Scientist: What is the target, and where does the nanobody sit on it?

Colleague: It is a BrnT family toxin from Pseudomonadota. The site spans strands, loops and a helical stretch, with many charged side chains around a hydrophobic patch.

Scientist: Here is the target: MELEYDPNKRDKTLTERGLDFARAVEVFAGHHFTLEDTREEYVESRYITVGTLDGRMIVMVWTPRGEARRIISMRKANDREQARYAHRLG

And the starting nanobody: EVQLVESGGGVVQPGGSLRLSCVASRISDSLDFVAWYRQTPGNQRDWLATIDGDDDTDYADSVKGRFTVSRDNAKNTVYLQMNSLRPEDTALYYCRDLYTQYWGQGTLVTVSS

Here is the predicted structure of the unmutated complex.
């Protein structure tokens, strides 16, 4: 799986959140679920993947780019999201 | 099940402002990942704005700079502040919980002189 991302957004997210977009492949390789955000047909489809990284629940937004996945954002799930959705990760 | 209720729609003059609300009906429900859409007759629902659990926001180009999405966790409410309204903003406005995929009922906004 190839990844794409804005290098500035990646660096900012890594600095501010301790999360590296380059590690998205690990999230996709683990237990996760993905939701499609339905949009108009001429707007890029967006997907929301909830998974884990280093044992912590994380939420990613991404969009397909040919064979690659472009990572738009990555964050830790908040306490409410963790309580409500952890069971969906197996 | 999450049940969503939109409110705040109405009739407003061009250049005016409205604030829409999206409320989860049960105290145990949360609006951690919410998007706003609008729909005109005969058309698909158009995405407008999204707010995530960290208050990150994203906007469609057509509303960027005029609309602002926000959340008040104490009230379990998501808002859409609409400024500089135009006649083409006339539509039925929906919020959607992106985790459950449920829609609200819609609230009508009419922009006319």
């Amino acid at each position: 799986m190839e990844l794409e991302y804005d290098p500035n957004k990646r660096d900012k997210t890594l600095t501010e959140r301790g999360l590296d977009f380059a590690r998205a492949v690990e999230v996709f390789a683990g237990h996760h679920f993905t939701l499609e955000d339905t949009r108009e047909e001429y707007v890029e489809s967006r997907y929301i993947t909830v998974g884990t990284l280093d044992g912590r629940m994380i939420v990613m937004v991404w969009t397909p780019r040919g064979e690659a996945r472009r990572i738009i954002s990555m964050r830790k799930a908040n306490d409410r999201e963790q309580a409500r959705y952890a069971h969906r990760l197996g | 099940e999450v049940q969503l209720v939109e409110s705040g729609g109405g009739v407003v003059q061009p250049g005016g402002s409205l604030r829409l609300s999206c409320v989860a009906s049960r105290i145990s429900d949360s609006l951690d990942f919410v998007a706003w859409y609008r729909q005109t007759p005969g058309n698909q629902r158009d995405w407008l704005a999204t707010i995530d659990g960290d208050d990150d926001t994203d906007y469609a180009d057509s509303v960027k700079g005029r609309f602002t999405v926000s959340r008040d966790n104490a009230k379990n409410t998501v808002y859409l502040q609409m400024n500089s309204l135009r006649p083409e903003d006339t539509a039925l406005y929906y919020c959607r919980d992106l985790y459950t995929q449920y829609w609200g009922q819609g609230t009508l906004v009419t922009v006319s002189s």

Colleague: Numbering runs sequentially along each chain, without an antibody scheme. The structures are modeled, so every effect on binding is a prediction. The starting design is our first reference.

Scientist: What does Y99H do in the binder's CDR3?

Colleague: It comes out far behind in the prediction. Tyrosine hydrogen-bonds to target E81 and packs against E81 and Y85. Histidine hydrogen-bonds to both, but the nanobody shifts, losing hydrogen bonds to target R84 and T38. The new pose may cost more than it gains.

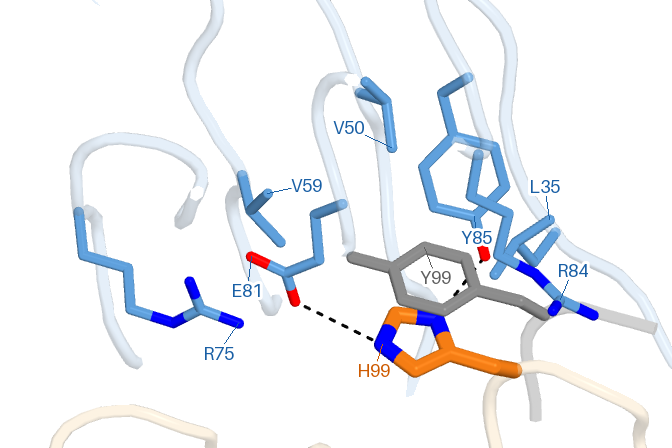
Y99H near target E81, R84 and Y85, with the old side chain gray, the new one orange and target residues blue. Throughout, dashed lines are the polar contacts of just the one model drawn; the text follows the consensus of the predictions, so the two can differ.

Scientist: And L98K, next door?

Colleague: Predicted binding is unchanged. Lysine keeps leucine's contact with target I48 and adds a salt bridge to target D37. However, it sits near the target's positive R39, and binder D58 loses its bridge to R46, so the effects plausibly cancel.

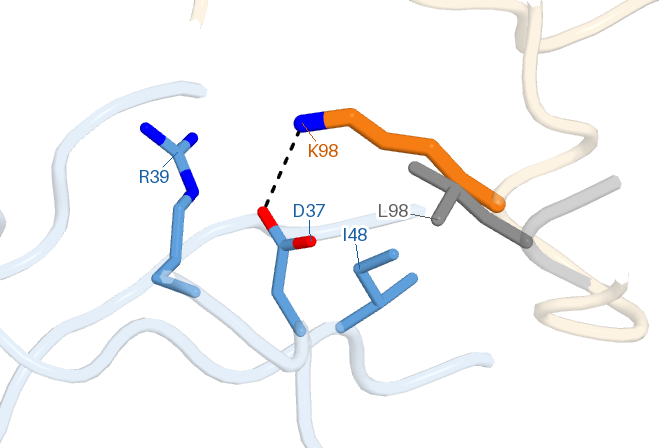
L98K with target D37, R39 and I48.

Scientist: What about Y99L?

Colleague: Predicted affinity decreases sharply, and the model finds no reliable placement. Leucine lacks the ring and hydroxyl that tyrosine offers target E81 and Y85, which this reference may depend on.

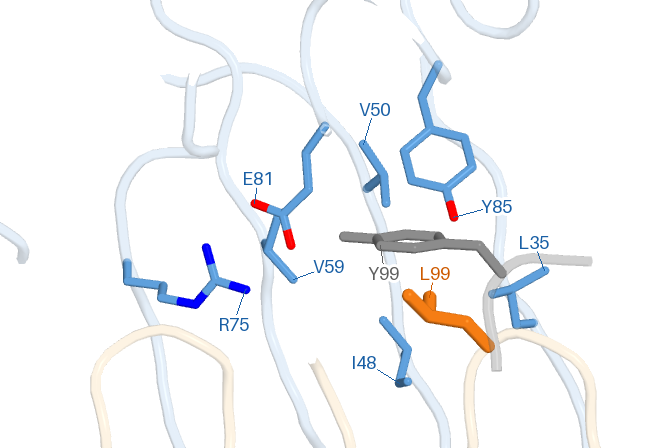
Y99L with target L35, E81 and Y85.

Scientist: How does R96N, also in CDR3, fare?

Colleague: It is predicted to be strongly deleterious, leaving the docking uncertain. Arginine only grazes target T38, so direct contacts don't explain the drop.

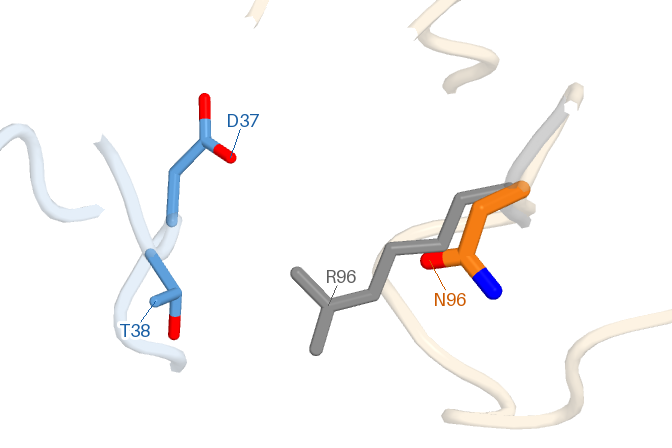
R96N overlaid on the reference pose, with target D37 and T38.

Scientist: And D56Q in CDR2?

Colleague: Predicted binding is improved, making this the reference. Aspartate forms a salt bridge with target R17, which neutral glutamine hardly reaches. Losing a bridge doesn't explain a gain, though exposed charge pairs are often worth little.

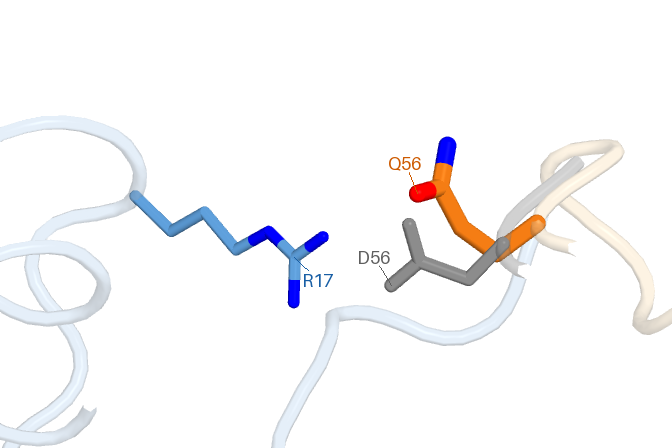
D56Q with target R17.

Scientist: What happens with D54H in that loop?

Colleague: It is predicted to diminish binding greatly. Aspartate rests against target R75, whereas histidine contacts N78 and the backbone of K76. Binder D58 also loses the bridge it makes to target R39 in this reference. An acid may suit the arginine-rich surroundings better.

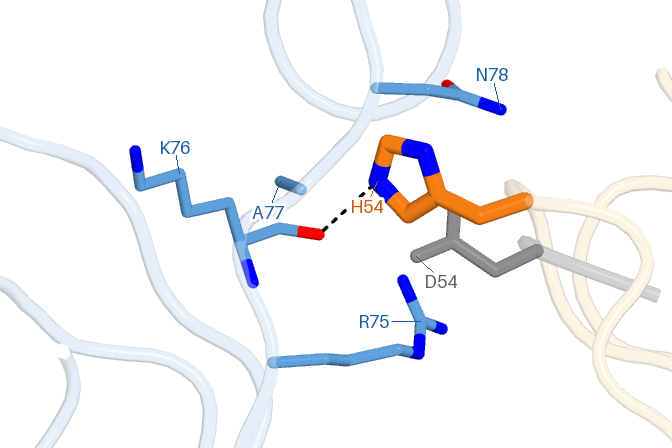
D54H with target R75, K76 and N78.

Scientist: And S30K+D54A, across CDR1 and CDR2?

Colleague: The pair comes out behind in the prediction. Serine scarcely meets target R84, while lysine packs against R80 and R84 and hydrogen-bonds to R84 through the backbone. Alanine nearly loses touch with target R75. Both mutations make the binder more positive near arginines, a possible cause, but their effects can't be separated.

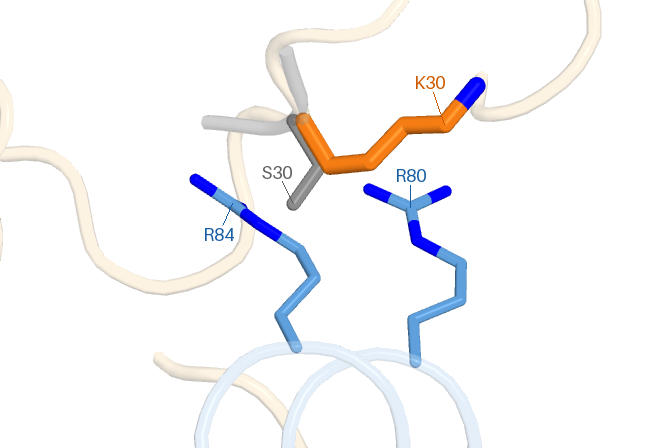
S30K with target R80 and R84.

Scientist: What does D58Y do in CDR2?

Colleague: Predicted affinity decreases steeply, with no dependable pose. Tyrosine cannot reproduce aspartate's salt bridge to target R39, and its bulk may also fit poorly.

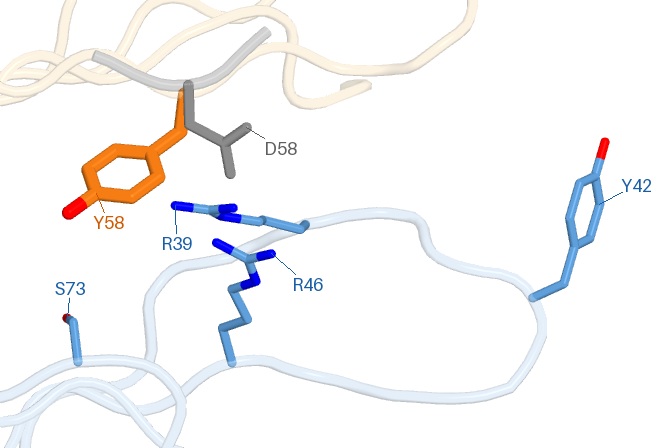
D58Y with target R39, Y42 and R46.

Scientist: How about Y99L now that Q56 is present?

Colleague: This time it is predicted to be neutral. Leucine gives up tyrosine's hydrogen bonds to target E81 and R88 but packs against the target's F33, L35 and Y85. Binder D32 gains bonds to target R84 and Y85, perhaps compensating. The same mutation can evidently behave differently in another background.

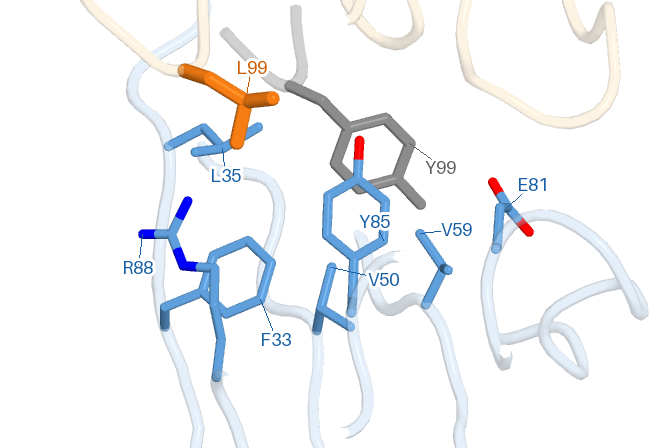
Y99L with target F33, L35, E81 and Y85.

Scientist: And D29L+D54L?

Colleague: Predicted binding is greatly reduced, and no convincing complex emerges. Binder D29, in CDR1, bridges to target R84, while D54 lies against target R75. Removing two acids from a positive surface is a likely cause, though neither mutation can be singled out.

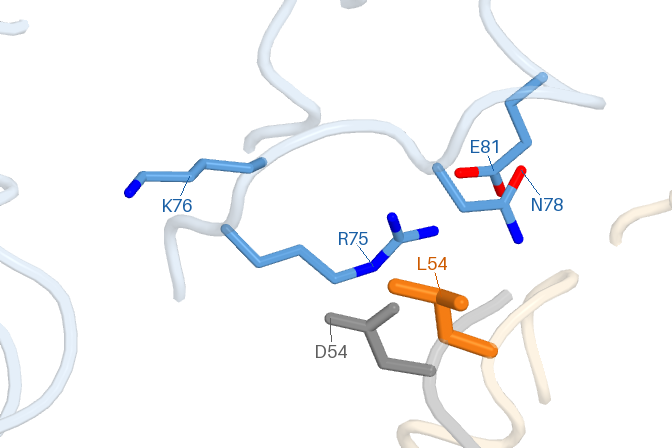
D54L with target R75, K76 and N78.

Scientist: What about S28A in CDR1?

Colleague: Predicted affinity holds steady. The hydrogen bond to target R84 uses the binder's backbone, so alanine makes it just as serine does.

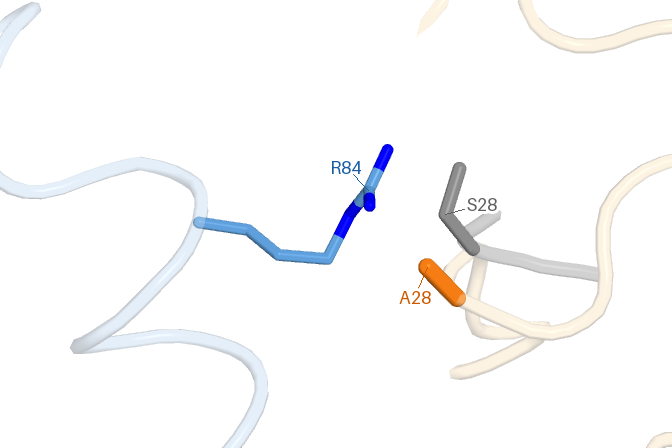
S28A with target R84.

Scientist: And G53P+D54L in CDR2?

Colleague: That variant falls far behind in the prediction, with its placement unresolved. In the reference, glycine's backbone hydrogen-bonds to target N78 and aspartate contacts R75. Proline restricts the backbone and leucine removes a charge, so either could be responsible.

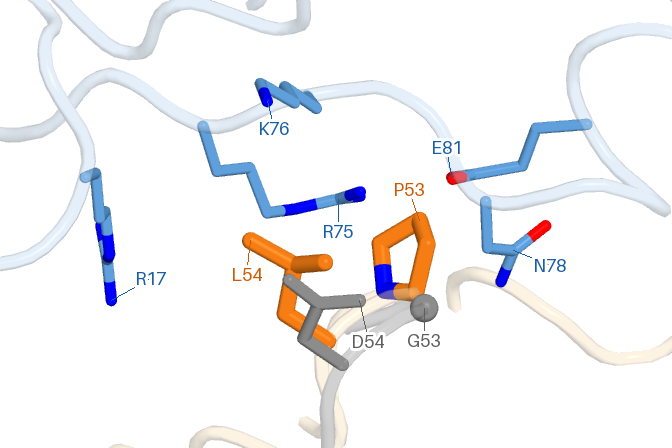
G53P+D54L overlaid on the reference pose, with target R75, K76 and N78.

Scientist: How does R96D behave?

Colleague: It is predicted to diminish binding severely, and the pose becomes unreliable. Arginine only brushes target E36 and T38. Aspartate might be repelled by E36, but neutral asparagine also does badly, so losing a large side chain may matter.

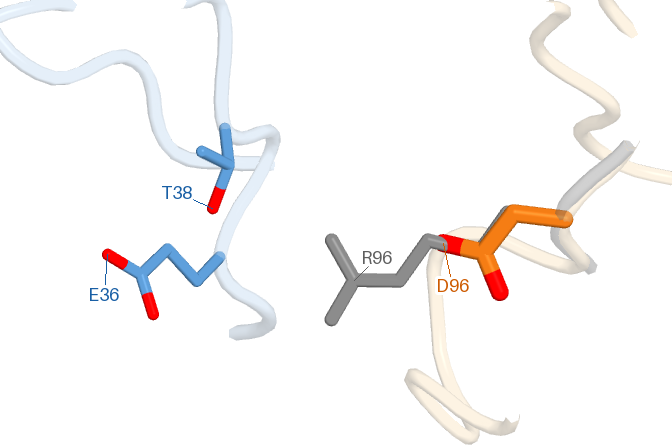
R96D overlaid on the reference pose, with target E36 and T38.

Scientist: And Q101Y in CDR3?

Colleague: Predicted binding is much reduced, without a trustworthy pose. Glutamine hydrogen-bonds to the backbone of target E36, and a rigid aromatic ring probably cannot stand in for that flexible amide.

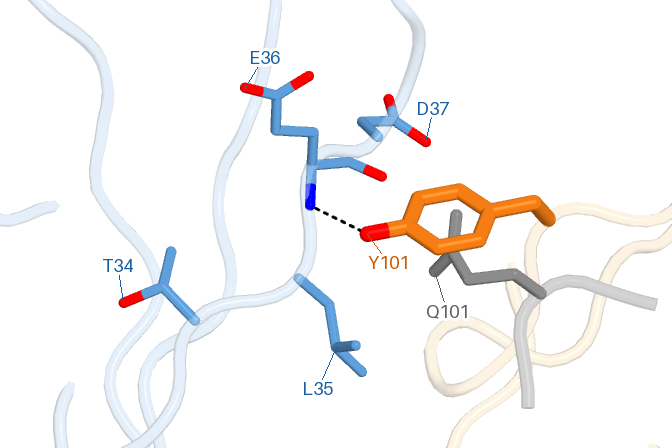
Q101Y with target L35, E36 and D37.

Scientist: What does G53R do?

Colleague: It is predicted to be highly deleterious, and the model cannot settle on a complex. Glycine lies close enough to target N78 for a backbone hydrogen bond. Arginine adds bulk and charge near target R75, where there may be little room for a side chain.

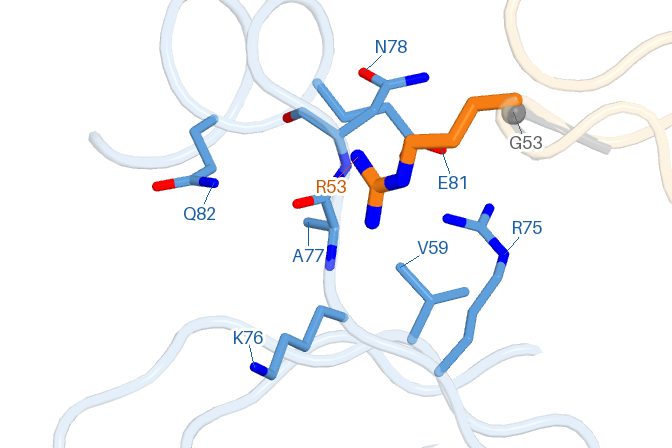
G53R overlaid on the reference pose, with target R75, K76, N78 and E81.

Scientist: And D52L+R96F, in CDR2 and CDR3?

Colleague: Together they are predicted to boost binding, and both enter the reference. Leucine trades aspartate's salt bridge with target R75 for hydrophobic packing on I48. Phenylalanine keeps position 96 large but makes no persistent target contact. The nanobody shifts, and binder S30 engages target R84 as S28 and D29 let go. Better hydrophobic contact may contribute, but neither mutation is isolated.

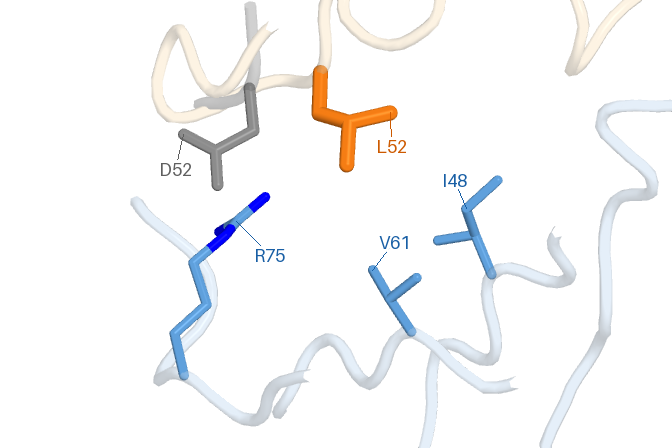
D52L with target I48, V61 and R75.

Scientist: What about D32T in CDR1?

Colleague: Predicted affinity decreases a great deal. Aspartate bridges to target R80 and R84, packs against E81 and Y85, and hydrogen-bonds to Y85. Threonine keeps only that hydrogen bond. The bridges apparently outweigh any repulsion between aspartate and E81.

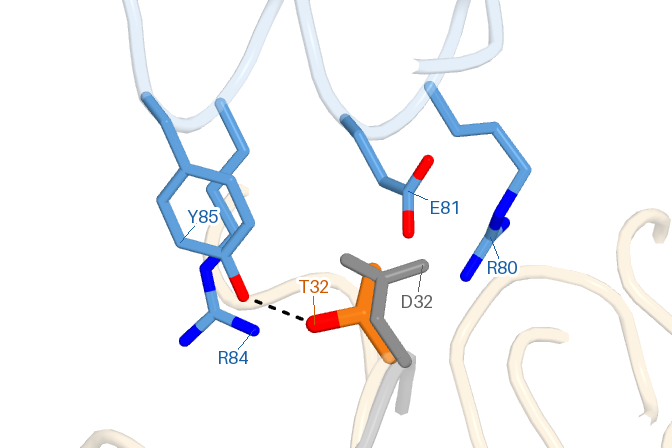
D32T with target R80, E81, R84 and Y85.

Scientist: And D54E?

Colleague: It comes out ahead in the prediction and becomes the reference. Aspartate bridges to target R75 in this background, whereas the longer glutamate reaches R80. Binder Q56 gains hydrogen bonds to target S73 and R75, although binder F33 and G53 lose contacts with I48 and N78. Keeping the charge while extending its reach seems to help.

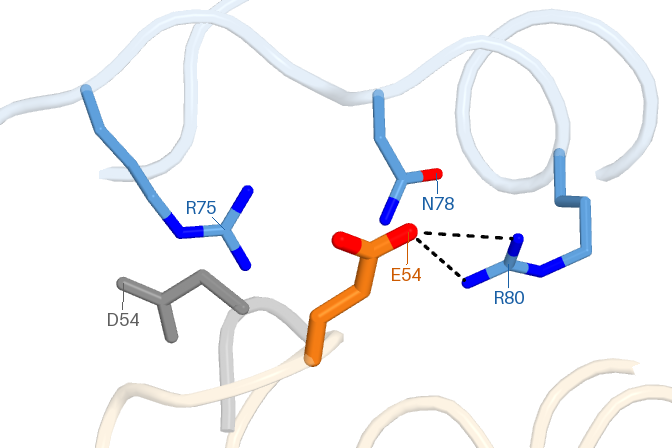
D54E with target R75, N78 and R80.

Scientist: Which design is best overall?

Colleague: The one carrying D52L+D54E+D56Q+R96F, which is far ahead of the start in the prediction and has a confidently modeled interface: EVQLVESGGGVVQPGGSLRLSCVASRISDSLDFVAWYRQTPGNQRDWLATILGEDQTDYADSVKGRFTVSRDNAKNTVYLQMNSLRPEDTALYYCFDLYTQYWGQGTLVTVSS

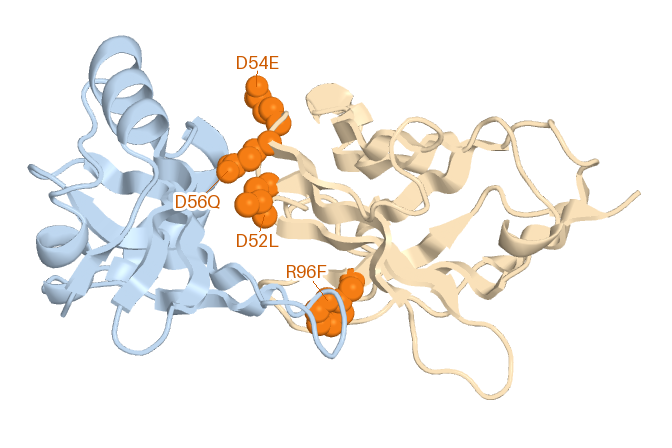
The final complex, with the target pale blue, the binder pale orange and side chains that differ from the start as orange spheres.

Scientist: So what does this target want from a binder?

Colleague: The predictions favor acids facing its arginines: binder D32 at R84, E54 at R80, and D58 at R39 and R46. Between them, they favor hydrophobic packing, with binder F33 on target L35, V50 and Y85, and binder L52 on target I48, though L52's benefit is seen only alongside F96. Binder Y99 covers the target's F33, L35 and Y85, and leucine matches it in only one of two backgrounds.

Not every salt bridge is worth keeping, since neutral glutamine is preferred to aspartate at binder position 56. The predictions also favor glycine at binder position 53, glutamine at 101 and a large residue at 96. They argue against short polar side chains at 96, histidine at 99, and removing the negative charge at 32, 54 or 58.